Side-chain swaps in a nanobody against a Chloroflexota nucleotidyltransferase domain-containing protein

Target, a nucleotidyltransferase domain-containing protein from Chloroflexota: MSAAQKQGVSADTLNKIVEKLVALASPSKIILFGSNARGEATPRSDLDILVIERELTTQHAEALRLGRALRHFMLPIDLVVVSETQFNRYRQVPGTVYYNSQKEGRVLYAQ

Starting nanobody, numbered sequentially along the chain: QVQLQESGGGLVQPGGSLRLSCAASGTIVSDFAMGWYRQAPGKERELVASITPFDGIRYAESVEGRFTISRDNVKNTLYLQMNSLKPEDTAMYYCRDEQSESWGQGTQVTVSS

The predicted pose of the binder on its target:
């Protein structure tokens, strides 16, 4: 049993967040990473989510757009938004969020 | 090493049913996102259904209401129940472990009169 199930976000809430992200961004993949993925989350932990989009023009603008849309969940959600190209380029580079999310993350959505 | 073995494909008439199985080893089907994909001749492989360890279930629009994804954690097996089959469902069907990105070898489904 993961720490996220004991002290973190409910599965139902997590699935609703994923549905919202899919509707807004049509991503190719969504990955839960960080302490929630490792089963180490506390009540103060951010919900760390990587959103991978096929095409991405402006990373910061997209992260703000998606972040605003998730505000009503009233959770400390930390979104990282990246293109497929950038994710695939850096997923094998130790020390990046892309490498760590691939290694320790949990896929929430894939297309 | 993740190994996925699909079975249960075959020839069926329109309106018929099939149940596909994906026996897994080297992974735990309840712990990771799993998916069923299909590829018809001359087409790209497409997602048919997926299930996550948080019970998030998704279907392609073309199969929603007709197909059901499920898993048996004791047998470590992923299933796809396919009802009301149509000729356009004809394809090679593949199981995928989304975490490891591993594929099975596929099982053929043919819907023809």
């Amino acid at each position: 049993m993961s720490a996220a199930q004991k002290q973190g976000v409910s599965a139902d809430t997590l699935n609703k967040i994923v549905e919202k992200l899919v509707a807004l961004a049509s991503p190719s993949k969504i990955i839960l990473f960080g302490s929630n993925a490792r089963g180490e989350a506390t009540p103060r932990s951010d919900l760390d989510i990587l959103v991978i989009e096929r095409e991405l023009t402006t990373q910061h603008a997209e992260a703000l757009r998606l972040g605003r849309a998730l505000r009503h969940f009233m959770l400390p959600i930390d979104l990282v938004v990246v293109s497929e190209t950038q994710f695939n380029r850096y997923r094998q580079v130790p020390g990046t969020v892309y490498y760590n999310s691939q290694k320790e993350g949990r896929v929430l959505y894939a297309q | 090493q993740v190994q996925l073995q699909e079975s249960g494909g075959g020839l069926v008439q329109p309106g018929g049913s099939l149940r596909l199985s994906c026996a897994a080893s080297g992974t735990i089907v309840s712990d990771f996102a799993m998916g069923w994909y299909r590829q018809a001749p001359g087409k790209e492989r497409e997602l048919v259904a997926s299930i996550t360890p948080f019970d998030g279930i998704r279907y392609a629009e073309s199969v929603e209401g007709r197909f059901t994804i499920s898993r048996d954690n004791v047998k470590n097996t992923l299933y796809l129940q396919m009802n009301s089959l149509k000729p356009e469902d004809t394809a090679m069907y593949y199981c995928r472990d989304e975490q490891s990105e591993s594929w099975g070898q596929g099982t053929q489904v043919t819907v023809s009169s």

All structures here were computed, and every change in binding reflects a model's prediction for that variant rather than a measurement.

1. The first design made the swap Phe32→Leu in the nanobody's CDR1, where the ring had rested against the target's Arg106. It was predicted to be severely damaging, and the starting sequence remained the incumbent, the best design so far. The model found no reliable binding position. A flat aromatic face may suit arginine in a way that branched leucine cannot.

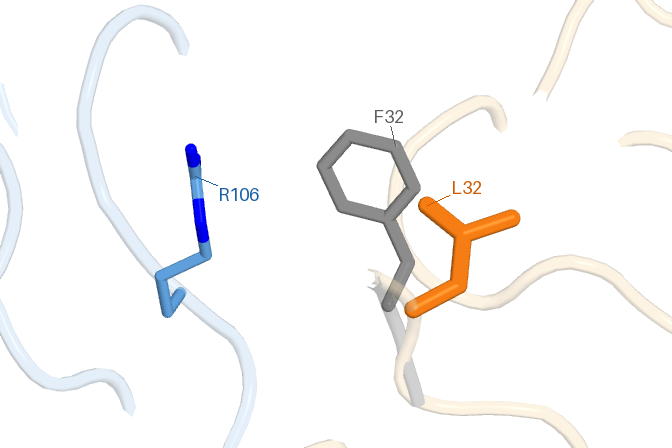
Phe32→Leu overlaid on the incumbent's pose near Arg106, with the old side chain gray, the new one orange and target residues blue. In every panel, a dashed line is a polar contact in that particular model; the text counts only contacts that most of the models share.

2. Glu101→Gly removed a CDR3 carboxylate that had formed salt bridges with the target's Lys29 and Arg91. This design was far less likely to bind, by the model, and had no dependable placement. Glycine offers nothing to those two positive charges, which probably cost the loop an anchor.

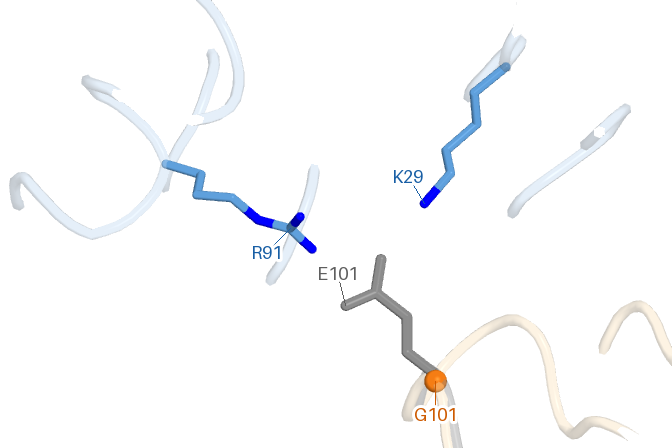
Glu101→Gly overlaid on the incumbent's pose, with target Lys29 and Arg91.

3. In CDR2, Gly56→Phe put a large ring where glycine had only grazed the target's Asn15. The design scored far below the incumbent, and its docking was uncertain. Space may be tight here, or the loop may need a backbone shape that glycine adopts most easily.

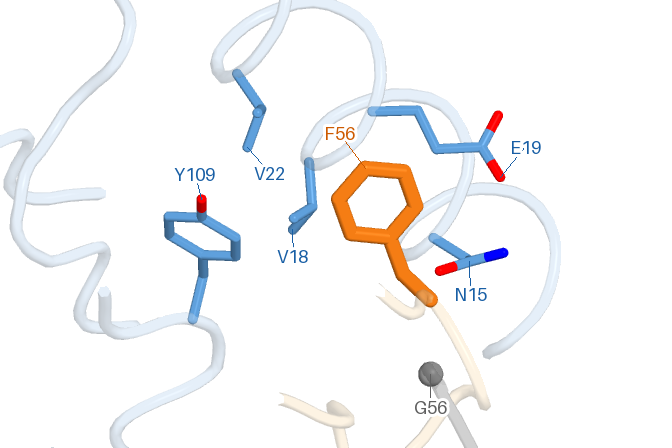
Gly56→Phe beside target Asn15, Val18, Glu19, Val22 and Tyr109.

4. Glu98→Phe replaced a CDR3 acid that lay against the target's Val107 and Ala110. The swap was predicted to diminish binding. Phenylalanine kept both contacts, and the nanobody's framework Tyr37 gained packing against target Gln111 and a hydrogen bond to its backbone. These contacts do not explain the loss, though the rigid ring may have fitted awkwardly.

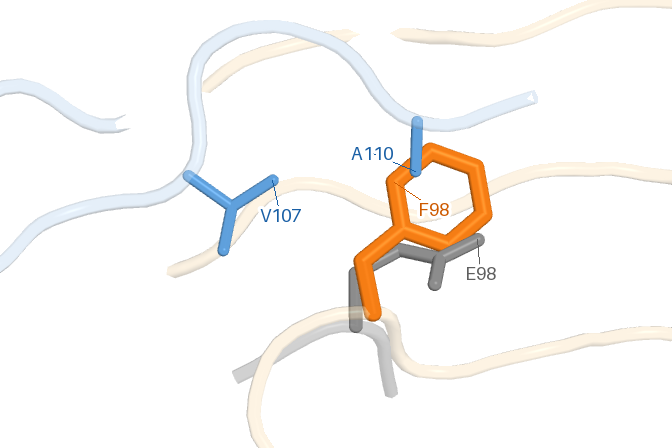
Glu98→Phe with target Val107 and Ala110.

5. Phe54→Leu shrank a CDR2 residue that sat against the target's Leu14 and Leu108 and made a backbone hydrogen bond with Asn15. A large drop in binding was predicted, with no trustworthy arrangement of the complex. Leucine is also hydrophobic, so the ring's size and shape probably mattered on this patch.

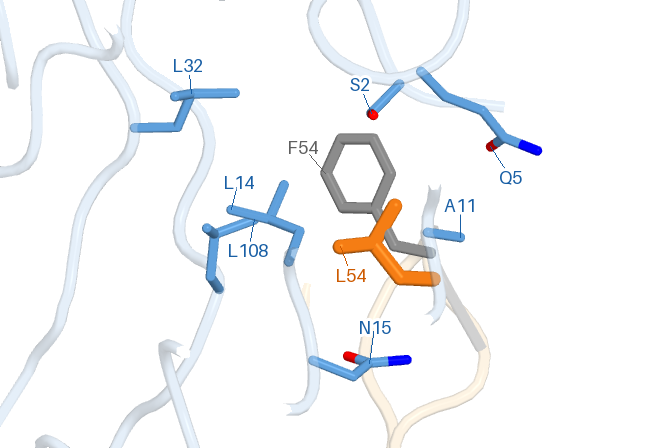
Phe54→Leu among target residues including Leu14, Asn15 and Leu108.

6. Next door, Asp55→Leu exchanged an acid that brushed the target's Asn15 for a nonpolar side chain. This scored below the incumbent. Leucine reached target Leu14, Asn15 and Leu108, but the nanobody's Phe32 lost its contact with Arg106, and its Phe54 lost the hydrogen bond to Asn15. The new packing seems to have come at the expense of more useful interactions.

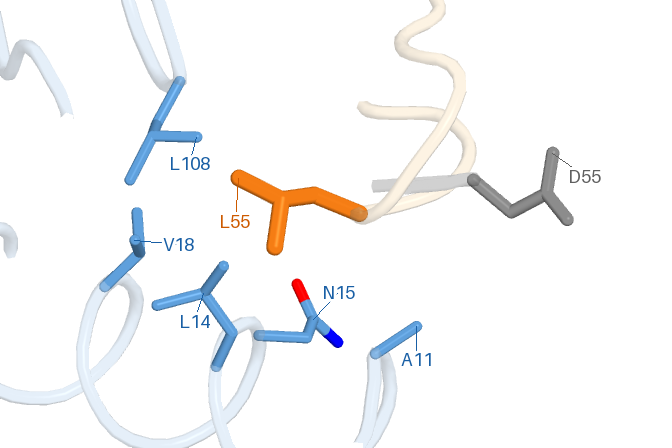
Asp55→Leu near target Leu14, Asn15 and Leu108.

7. Glu101→Pro returned to the CDR3 partner of the target's Lys29 and Arg91. The model predicted heavy damage and could not settle on a binding mode. Proline restricts the backbone while glycine loosens it, so their similar results suggested that the missing glutamate was the common cause.

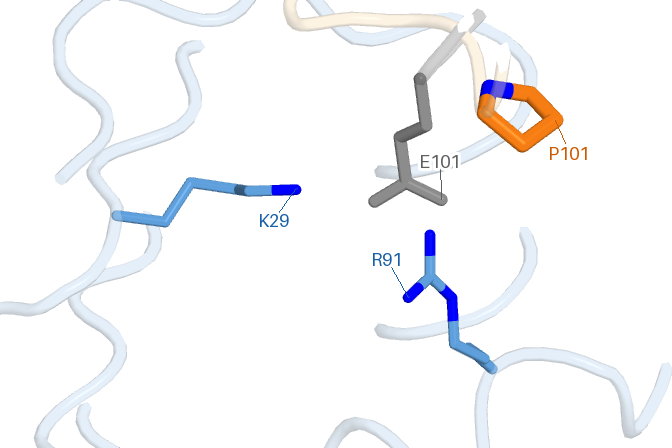
Glu101→Pro overlaid on the incumbent's pose, with target Lys29 and Arg91.

8. Gln99→Asp altered the CDR3 residue that hydrogen-bonded to the backbone of target Gly105. The design was much less likely to bind, by the model, and no convincing complex emerged. Glutamine's amide can donate a hydrogen bond to a backbone carbonyl, whereas the shorter, charged aspartate cannot, which may account for the drop.

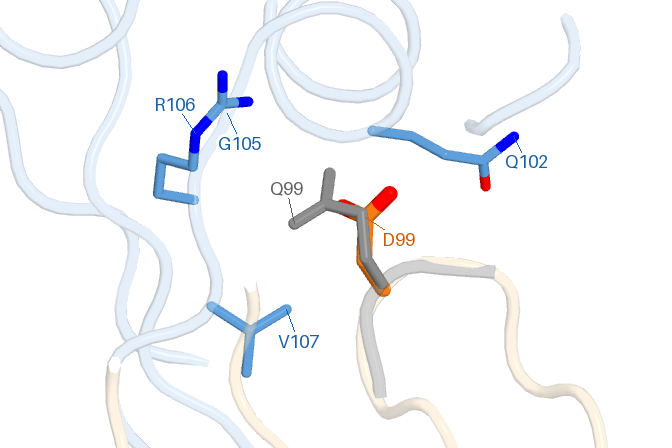
Gln99→Asp overlaid on the incumbent's pose, with target Gln102, Gly105, Arg106 and Val107.

9. Arg58→Lys kept the positive charge of a CDR2 residue lying against the target's Val22 and Tyr109. It was predicted to diminish binding sharply, leaving the nanobody's position in doubt. Charge alone was apparently insufficient. Arginine's longer reach and flat guanidinium group may fit this surface better than lysine's small amine.

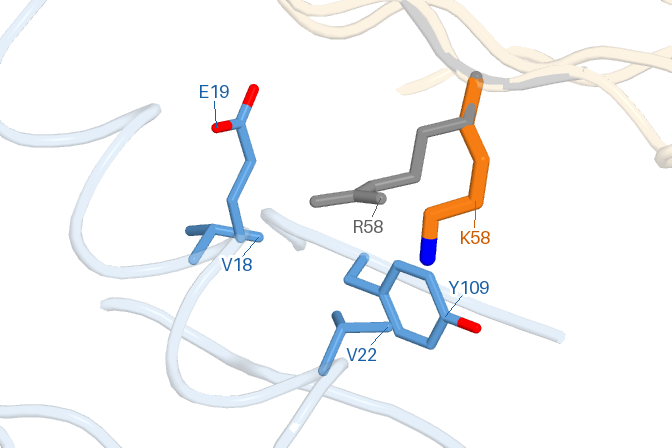
Arg58→Lys overlaid on the incumbent's pose, with target Val18, Glu19, Val22 and Tyr109.

10. Gly56→Asn tried a modest polar side chain at the CDR2 position that skimmed target Asn15. The design scored well below the incumbent and could not be placed reliably. Since asparagine and phenylalanine had both fared badly, the position may have little tolerance for a side chain.

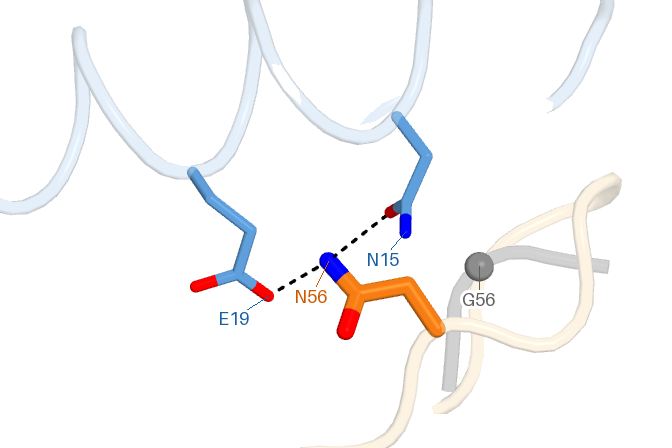
Gly56→Asn with target Asn15 and Glu19.

11. Glu101→Asp shortened the acid bridging the target's Lys29 and Arg91 by one methylene. This swap was predicted to be highly damaging, with no well-defined docking. The charge was preserved, so the likely requirement was a carboxylate held far enough out to meet both partners.

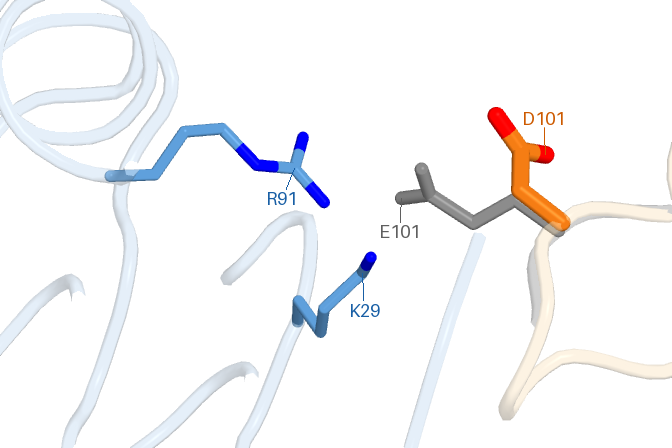
Glu101→Asp overlaid on the incumbent's pose, with target Lys29 and Arg91.

12. Thr52→Lys put a long, positive side chain at a CDR2 site in light contact with target Leu108. By the model, binding became far less likely, and the geometry of the complex was unresolved. Lysine may have been too long for the space, with its charge poorly suited to a nonpolar neighbor.

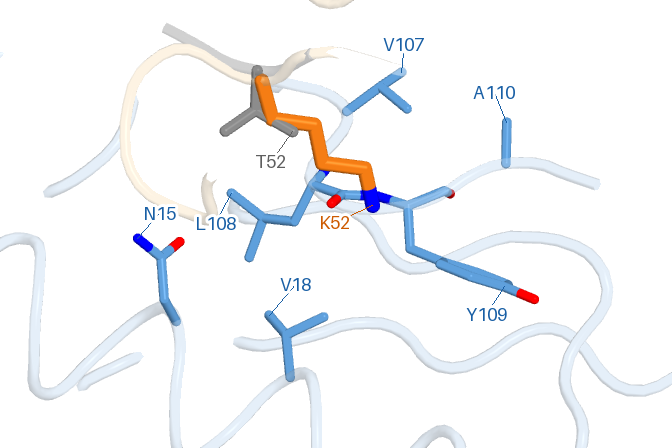
Thr52→Lys overlaid on the incumbent's pose, near target Val107, Leu108, Tyr109 and Ala110.

13. Phe54→Asp substituted a small acid for the ring that covered the target's Leu14 and Leu108. The design scored far below the incumbent, without a credible bound position. It probably paid both for lost hydrophobic packing and for bringing a charge up against leucines.

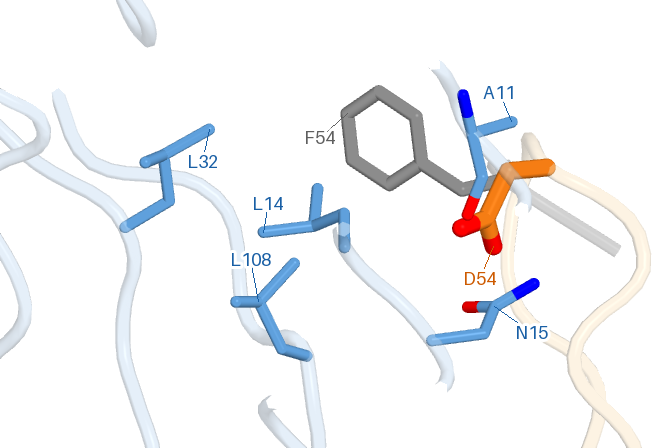
Phe54→Asp overlaid on the incumbent's pose, near target Leu14, Asn15 and Leu108.

14. Pro53→Glu changed a CDR2 residue that had no consistent contact with the target. The predicted damage was large, and the model could not dock the design with any certainty. No lost contact explains this, but proline may have held the loop in the shape that presented the neighboring Phe54.

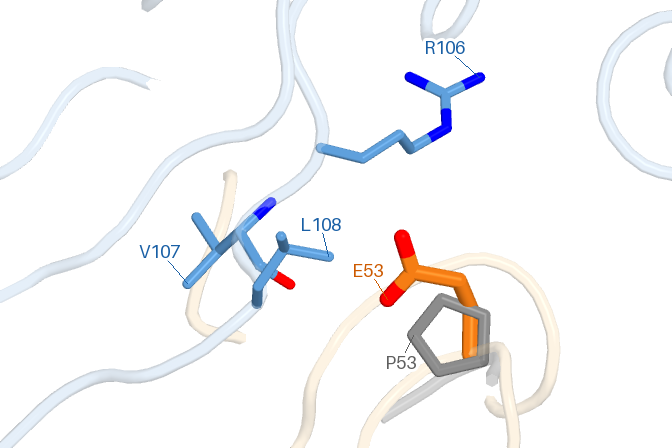
Pro53→Glu overlaid on the incumbent's pose, with target Arg106, Val107 and Leu108.

15. Met34→Phe changed a CDR1 residue that also made no regular contact with the target. It was predicted to be advantageous, and this design became the incumbent. Phenylalanine stayed clear of the target too, so direct contacts do not explain the gain. This position usually points into the nanobody's core, where a ring might steady the binding loops.

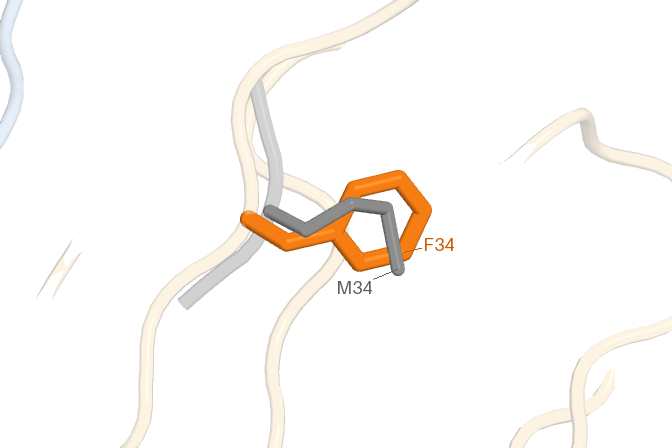
Met34→Phe, with no target residue close enough to be drawn.

16. On the Phe34 background, Thr52→Phe enlarged the CDR2 residue that lightly touched the target's Asn15 and Leu108. The design was less likely to bind than the incumbent, by the model, although the ring settled against target Leu108 and Tyr109. Together with the earlier lysine result, this suggested that the site preferred a compact side chain.

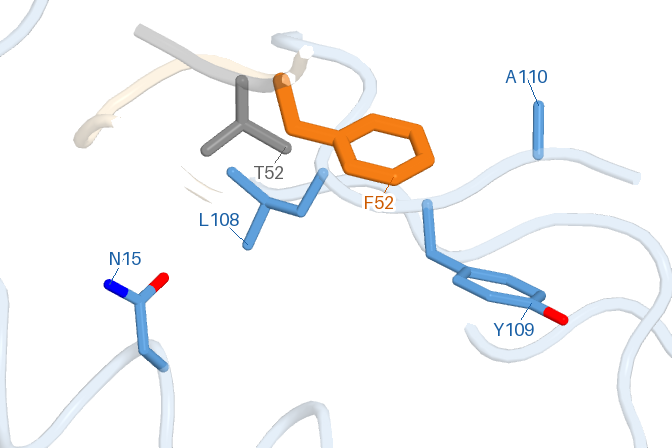
Thr52→Phe with target Asn15, Leu108, Tyr109 and Ala110.

17. Phe54→Leu was repeated in the current incumbent, where the ring contacted the target's Ser2, Ala4, Leu14, Leu32 and Leu108. It was predicted to diminish binding, though less drastically than before. Leucine kept Leu14, Leu108 and the backbone hydrogen bond with Asn15, and it picked up Ala11, but it lost Ser2, Ala4 and Leu32. The smaller side chain apparently filled the patch less completely.

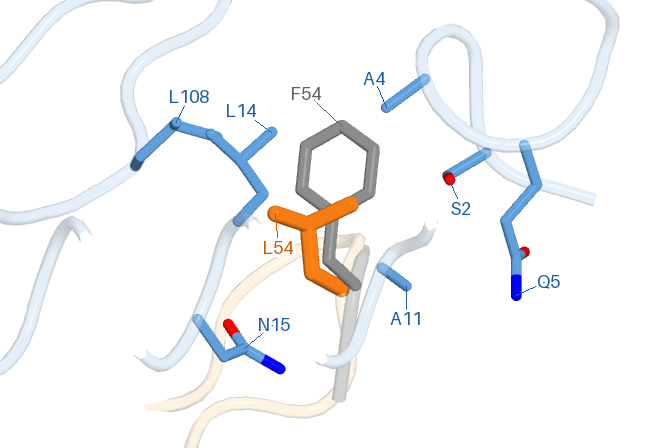
Phe54→Leu among target residues including Ser2, Ala4, Ala11, Leu14, Asn15 and Leu108.

18. Ile28→Thr made a CDR1 position smaller and more polar, at a site with no persistent target contact. The swap was predicted to boost binding and joined Phe34 in the new incumbent. Threonine formed no lasting contact either, so any benefit was presumably indirect, perhaps through the loop's shape or solvation.

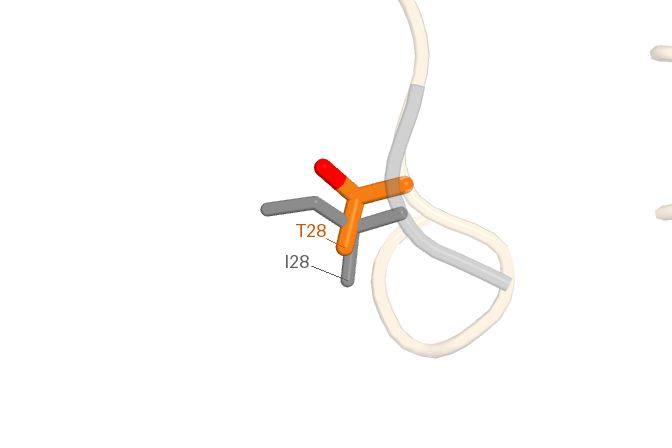
Ile28→Thr, with no target residue close enough to be drawn.

19. Glu98→Leu put an aliphatic side chain in place of the CDR3 acid lying against the target's Val107 and Ala110. This design scored above the incumbent and replaced it. Leucine retained only the Ala110 contact, while the nanobody's Tyr37 gained a hydrogen bond to the backbone of target Gln111 and its Leu47 regained contact with that residue. The Tyr37 bond had also appeared with Phe98, so it was unlikely to be the whole explanation. Leucine may have removed a charge from a nonpolar spot without adding a ring's bulk.

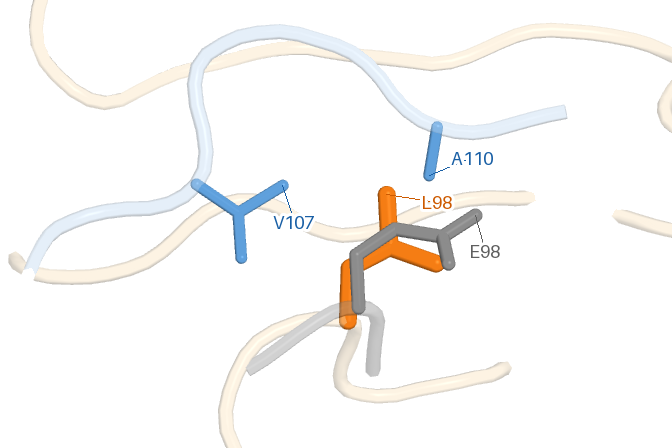
Glu98→Leu with target Val107 and Ala110.

The best design overall carried Ile28→Thr, Met34→Phe and Glu98→Leu. It scored far above the starting nanobody, and its interface was modelled with confidence.

Final nanobody: QVQLQESGGGLVQPGGSLRLSCAASGTTVSDFAFGWYRQAPGKERELVASITPFDGIRYAESVEGRFTISRDNVKNTLYLQMNSLKPEDTAMYYCRDLQSESWGQGTQVTVSS

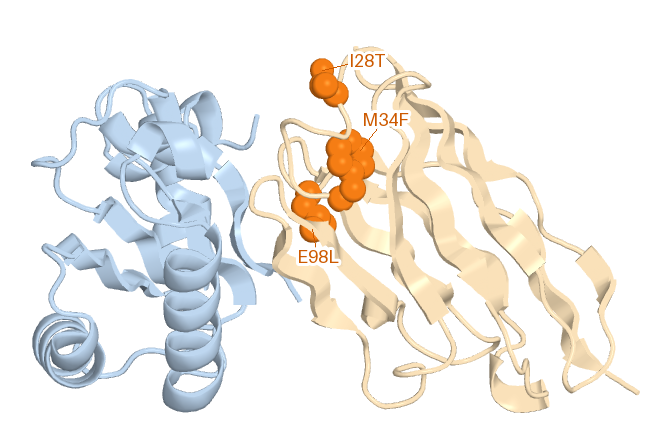
The final complex, with the target pale blue, the nanobody pale orange and the side chains that differ from the start as orange spheres.

The predictions favored a binder that lay along the target's C-terminal stretch, from Gly105 to Gln111, with support on either side. In CDR2, they favored an aromatic ring at position 54 against target Leu14, Leu32 and Leu108, and arginine at 58, which in the final model contacted Tyr109 and formed a salt bridge with Glu19. In CDR1, Phe32 was preferred against target Arg106.

In CDR3, the model favored a full-length glutamate at 101 for target Lys29 and Arg91, glutamine at 99 for the backbone of Gly105 and Val107, and leucine at 98 beside Ala110. The nanobody's framework Tyr37 and Leu47 met target Gln111, while its Phe34 and Thr28 appeared to help without touching the target.

The predictions argued against shortening the main contact residues, even with similar chemistry, and against replacing the nanobody's Pro53 or Gly56. They also disfavored a bulky residue at 52, leucine at 55 and phenylalanine at 98, even where those swaps added contacts.